# Substitutions in an antibody Fv against an Avibacterium plasmid stabilisation system protein

The target was a plasmid stabilisation system protein from Avibacterium: MPAKKLEVTLPAIRQLDEILSSVSDYTGSLKSSEKLNSELQKVFQRIAFLPKIGKKRDDETRELFCRHYRIVYREYDDRVEIITVIHSRRKYPLLSS

The starting Fv, numbered sequentially along each chain (H: heavy, L: light, target residues unprefixed), was: VH: QVQLQESGPGLVKPSETLSLTCTVSGSSIFFGTWHWVRQPPGKGLEGLGVIFVFGLTHYNSALMSRVTISKDNSKSQVSLKMSSLTAADTAVYYCARFRYSPTTLVWGQGTTVTVSS VL: DIQMTQSPSSLSASLGDRVTISCSASQGVSNYFNWYQQKPDGTVKLLIYYTSNLYSGVPSRFSGSGSGTDYTLTISSLQPEDIATYYCQQLGNGYGTFGGGTKLEIK

All structures and effects on binding described here came from computation, and none was measured.

1. The first mutant carried H:Y100H, replacing a CDR-H3 tyrosine that lay against the target's Arg14. It ranked about level with the starting design, which remained the parent sequence. Histidine kept the Arg14 contact, suggesting that a smaller ring could do the same job.

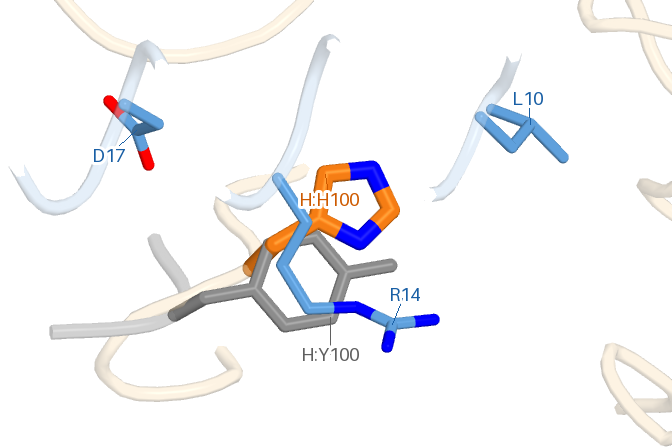
H:Y100H near target Leu10, Arg14 and Asp17, with the old side chain in gray, the new one in orange and target residues in blue. These views use one predicted model apiece and draw its polar contacts as dashes; some don't hold up in repeat predictions, and the text doesn't count them.

2. H:F30S/F31E/F54L/Y100V replaced four aromatic residues. H:Phe30 and H:Phe31 had shared Leu20, Leu30 and Ser33, H:Phe54 had covered Leu16, Asn37, Leu40, Gln41 and Phe44, and H:Tyr100 had met Arg14. The mutant underperformed in silico. Its pose was uncertain, but putting serine and a charged glutamate beside target leucines plausibly cost hydrophobic packing.

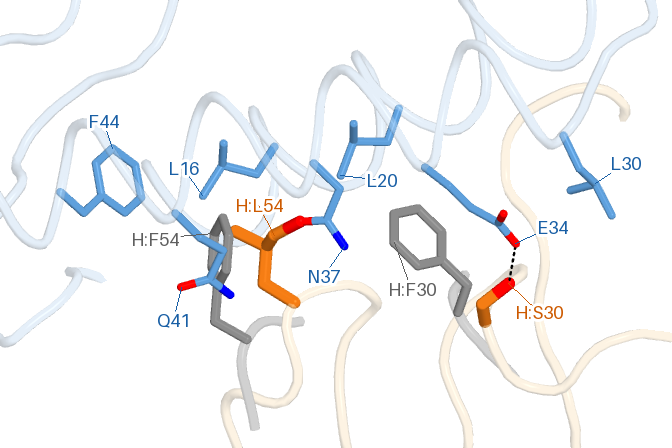
H:F54L and H:F30S with target Leu16, Leu20, Leu30, Glu34, Asn37, Gln41 and Phe44.

3. H:G32D/V53L altered a glycine whose backbone hydrogen-bonded to Asp17 and a valine that rested on Leu16. Predicted affinity decreased sharply, and no reliable pose emerged. The new aspartate may have repelled Asp17, or either larger side chain may have crowded the target helix.

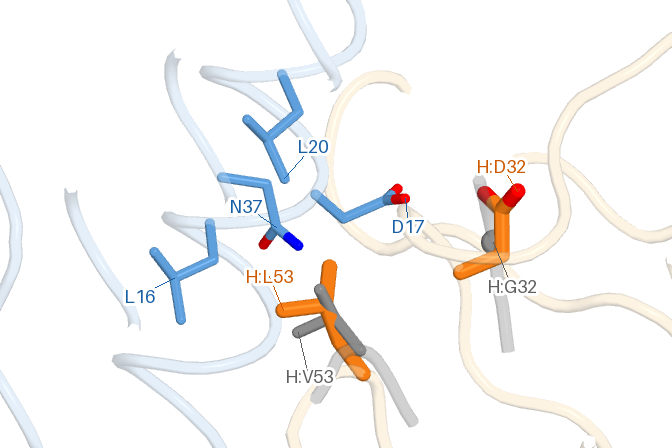
H:V53L and H:G32D laid onto the parent's pose, with target Leu16, Asp17, Leu20 and Asn37.

4. In H:G32M/F54L, the same glycine beside Asp17 changed along with the phenylalanine spanning Leu16, Leu40 and Phe44. This pair ranked worse than the parent sequence and could not be placed with confidence. Since methionine is uncharged, lack of room at H:Gly32 would account for both glycine replacements better than repulsion alone, although neither was tested separately.

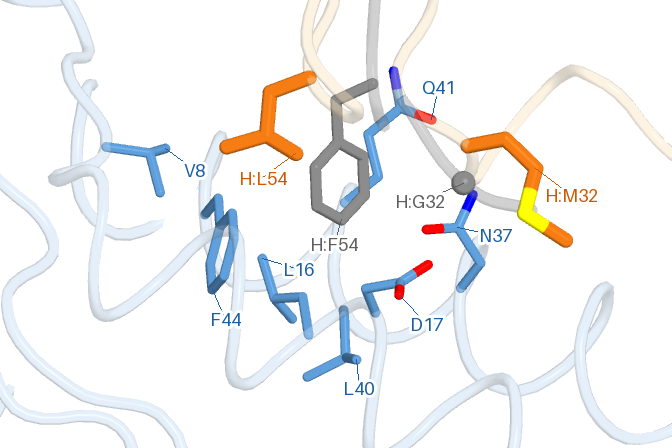
H:F54L and H:G32M laid onto the parent's pose, with target residues including Leu16, Asp17, Leu40 and Phe44.

5. Next came H:F30Q/F52E/Y100K with L:Y50F. H:Phe30 had lain on the patch around Leu20 and Leu30, H:Phe52 on Leu10 and Ile13, and H:Tyr100 on Arg14, while L:Tyr50 had no consistent contact. The mutant ranked far worse, with its binding geometry unresolved. A carboxylate facing Leu10 and Ile13 and a lysine facing the positive Arg14 were both plausible liabilities.

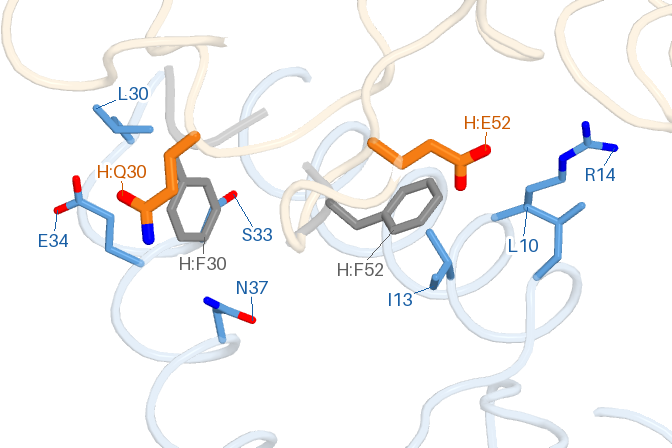
H:F30Q and H:F52E with target Leu10, Ile13, Arg14, Leu30, Ser33, Glu34 and Asn37.

6. The single substitution H:L105N changed a CDR-H3 residue that made no lasting contact with the target. The modelled interface improved, and this mutant became the parent sequence. The asparagine made no lasting contact either, but the pose shifted. H:Gly32 gained a backbone hydrogen bond to Ser21, H:Thr33 hydrogen-bonded to Arg14, and H:Phe52 also reached Arg14, while H:Phe30 left Leu20, Ser33 and Glu34. The benefit therefore appeared indirect, perhaps arising from how the loops sat against the helix.

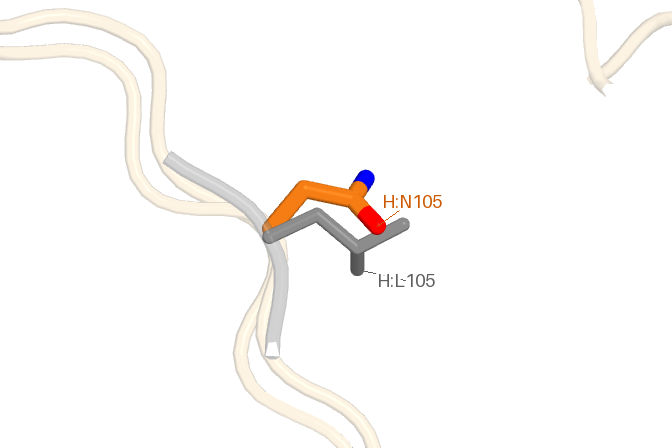
H:L105N, with the old binder laid onto the new pose and no target residue near enough to draw.

7. H:F31Y/Y100H was combined with L:L91I. H:Phe31 had touched Leu20, Ser21, Leu30 and Ser33, while H:Tyr100 and L:Leu91 had contacted Glu18 and Arg14, respectively, through both packing and backbone hydrogen bonds. Predicted affinity was essentially unchanged, so the parent sequence stayed. Both new rings preserved the old contacts, and the histidine added Arg14, which L:Ile91 only grazed. Hydrogen bonds to Ser21 and Arg14 passed from H:Gly32 and H:Thr33 to H:Arg99 and the L:Gly94 backbone, apparently an even trade.

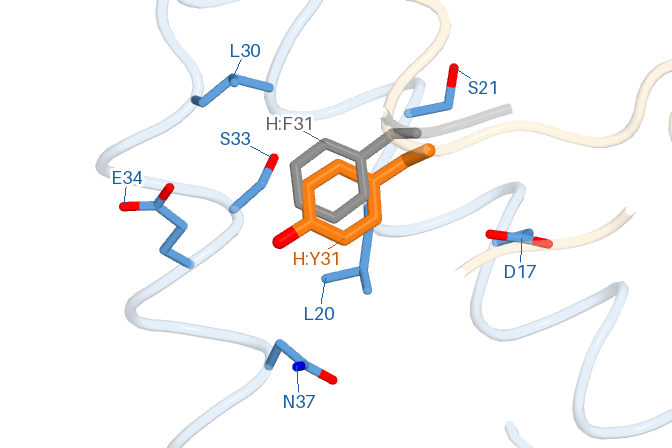
H:F31Y with target Asp17, Leu20, Ser21, Leu30, Ser33, Glu34 and Asn37.

8. H:F52N with L:N31G/L91I replaced the ring lying on Ile13 and Arg14, an asparagine with no stable target partner, and the leucine beside Arg14. The mutant underperformed heavily in silico and gave no trustworthy pose. Because L:L91I had been tolerated in mutant 7, the loss of hydrophobic surface at H:Phe52 was the likelier cause, though L:N31G could have contributed.

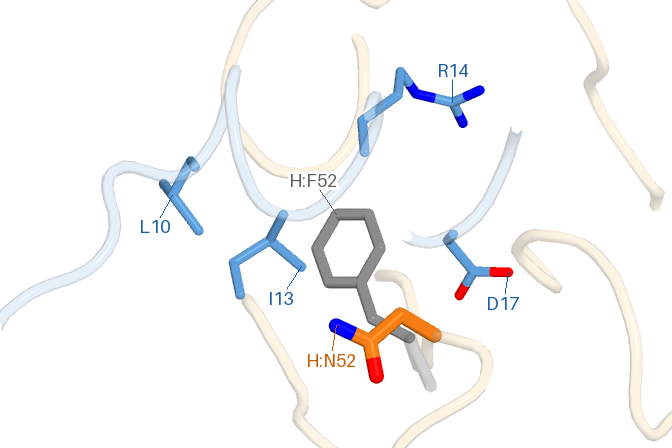
H:F52N laid onto the parent's pose, with target Leu10, Ile13, Arg14 and Asp17.

9. H:S28I/F31T/T33Q/H58M spanned two loops. H:Ser28 had brushed Leu30, H:Phe31 had covered the Leu20 and Leu30 patch, H:Thr33 had hydrogen-bonded to Arg14 and touched Asp17, and H:His58 had rested on Leu10. A large decrease in predicted affinity followed. Without a dependable pose the cause stayed open, but threonine may have been too small to replace the ring, and glutamine too long to fit beside Asp17.

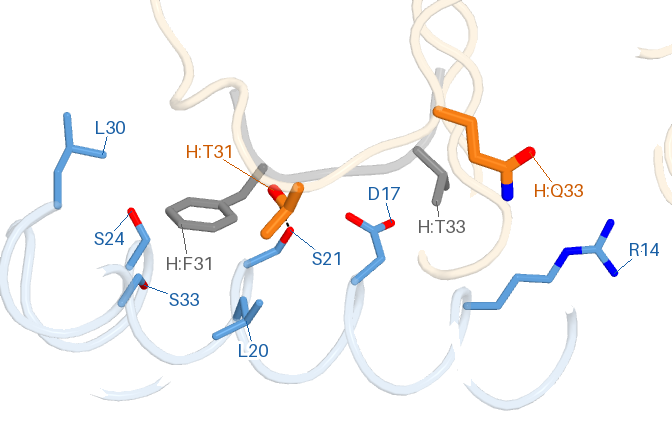
H:F31T and H:T33Q with target Arg14, Asp17, Leu20, Ser21, Ser24, Leu30 and Ser33.

10. H:T33S/F54L with L:L91I changed two hydrogen-bond partners of Arg14, along with H:Phe54, which by now lay only against Asn37. This mutant outperformed the parent sequence in silico and replaced it. Serine kept the bond to Arg14, as suits another small hydroxyl side chain, while H:Leu54 and L:Ile91 only skimmed Asn37 and Arg14, respectively. H:Arg99 gained a salt bridge to Glu18, H:Phe52 reached Asp17, H:Phe31 traded Ser21 for Glu34, and H:Gly32 lost its bond to Asp17. These rearrangements may explain the gain, but no single substitution could be credited.

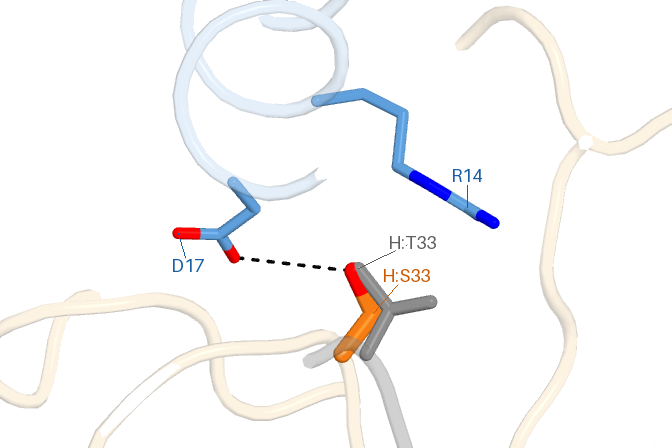
H:T33S with target Arg14 and Asp17.

11. H:F30L/R99D replaced a phenylalanine that only grazed Glu34 and an arginine that formed salt bridges with Glu18 and Asp25. Predicted affinity increased, and both substitutions were carried forward. In a shifted pose, H:Leu30 settled against Ser33, Glu34 and Asn37, while H:Asp99 held no steady contact. H:Gly32 switched its hydrogen bond from Ser21 back to Asp17, H:Leu54 reached Leu16, and H:Phe31 left Ser33 and Glu34 for Ser21. Better seating of CDR-H1 and CDR-H2 may have outweighed the lost salt bridges.

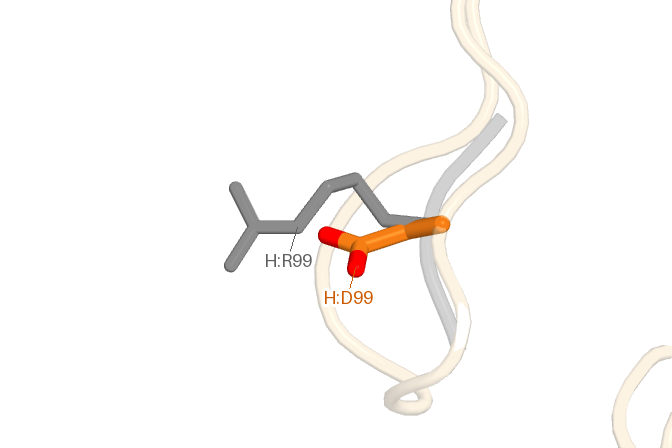
H:R99D, with the old binder laid onto the new pose and no target residue within drawing range.

12. H:S28F/F31S came with L:I91D. H:Ser28 had lain against Leu30 and H:Phe31 against Leu20, Ser21, Ser24 and Leu30, whereas L:Ile91 had no regular partner. The modelled interface deteriorated greatly. The pose moved, H:Phe28 found no stable contact, and H:Ser31 merely brushed Ser21, Ser24 and Asp25. A backbone hydrogen bond from L:Asp91 to Arg14 apparently could not make up for the lost packing against the two target leucines.

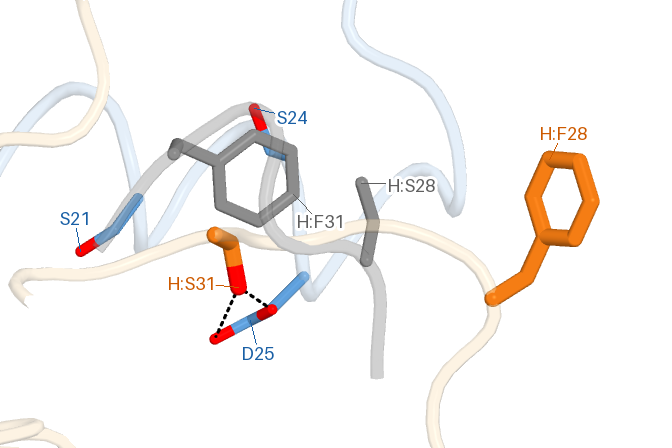
H:F31S and H:S28F near target Ser21, Ser24 and Asp25, with the old binder laid onto the new pose.

13. H:I29V/L56I/Y100H/P102K changed a leucine on Val8 and Ile13, the tyrosine on Arg14, and two residues without persistent contacts. The mutant ranked better and became the parent sequence. H:Ile56 kept both hydrophobic partners, H:Lys102 lightly touched Ser21, and neither H:Val29 nor H:His100 engaged the target steadily. These contacts did not explain the gain.

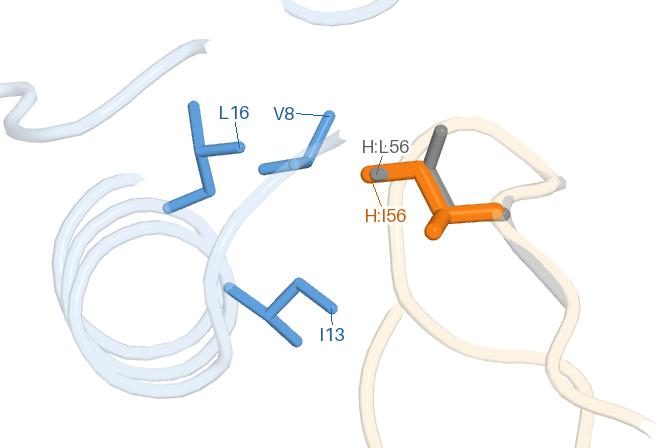
H:L56I with target Val8, Ile13 and Leu16.

14. L:Y32F removed the hydroxyl from a CDR-L1 tyrosine in marginal contact with Arg14. The ranking hardly moved, and the parent sequence was retained. Phenylalanine lay more fully against Arg14, so neither the hydroxyl nor the closer packing seemed to matter much.

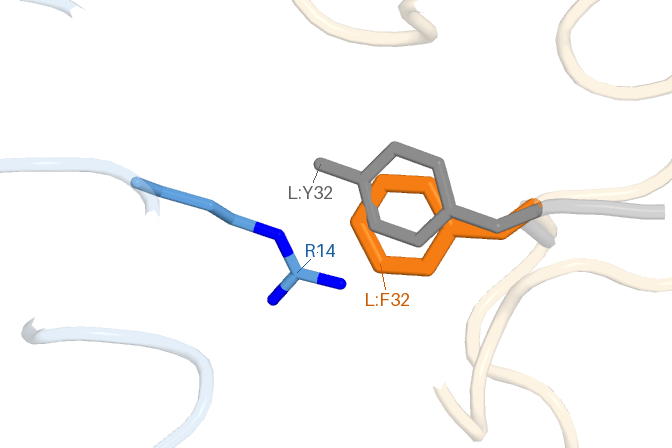
L:Y32F with target Arg14.

15. H:V53P was joined by L:S30R/G92H. H:Val53 had nestled against Leu16, Asp17 and Leu20, the L:Gly92 backbone had hydrogen-bonded to Arg14, and L:Ser30 had no sustained contact. The mutant underperformed in silico. Proline retained only Asp17, L:His92 grazed Leu10 and Arg14 without the hydrogen bond, and L:Arg30 found no partner. Either the lost leucine contacts or the lost bond could have been responsible.

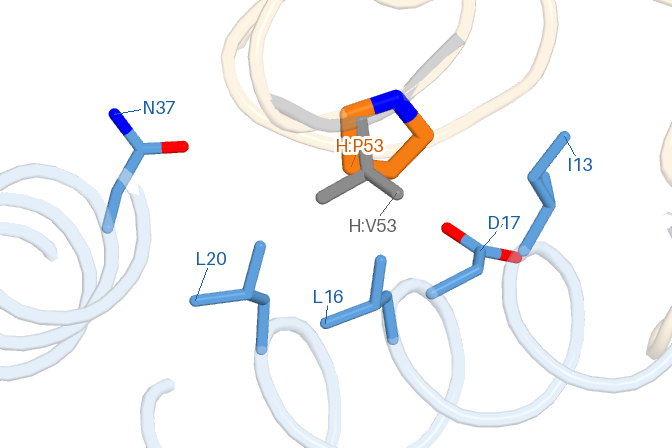
H:V53P with target Ile13, Leu16, Asp17, Leu20 and Asn37.

Mutant 13 was the best design overall, ranking far better than the start and having a confidently predicted interface. It carried H:I29V/F30L/T33S/F54L/L56I/R99D/Y100H/P102K/L105N and L:L91I, giving: VH: QVQLQESGPGLVKPSETLSLTCTVSGSSVLFGSWHWVRQPPGKGLEGLGVIFVLGITHYNSALMSRVTISKDNSKSQVSLKMSSLTAADTAVYYCARFDHSKTTNVWGQGTTVTVSS VL: DIQMTQSPSSLSASLGDRVTISCSASQGVSNYFNWYQQKPDGTVKLLIYYTSNLYSGVPSRFSGSGSGTDYTLTISSLQPEDIATYYCQQIGNGYGTFGGGTKLEIK

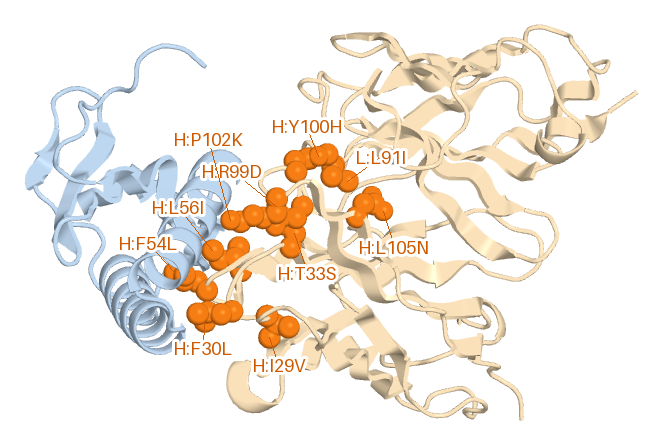
The final complex, with the target in pale blue, the binder in pale orange and side chains that differ from the start as orange spheres.

The predictions favored a binder that covered the target's helices with hydrophobic side chains from CDR-H1 and CDR-H2. The clearest preferences were for aromatic rings at H:Phe31, over Leu20 and Leu30, where tyrosine was also tolerated, and at H:Phe52, over Leu10 and Ile13. Aliphatic residues sufficed around them: H:Leu30 against Ser33, Glu34 and Asn37, H:Val53 against Leu16 and Leu20, H:Leu54 against Leu40 and Phe44, and H:Ile56 against Val8 and Ile13. The final hydrogen bonds came from the backbone, linking H:Gly32 to Asp17, H:Leu54 to Gln41 and L:Gly92 to Arg14. CDR-H3 was more permissive and seemed to act largely through the pose, although H:Asp99 ended near the like-charged Asp17, a possible liability.

The predictions disfavored polar or charged replacements for the hydrophobic residues at heavy positions 30, 31 and 52, added side chains at H:Gly32 or L:Gly92, and leucine or proline in place of H:Val53. All of these were tested alongside other substitutions, so each warning remains an inference.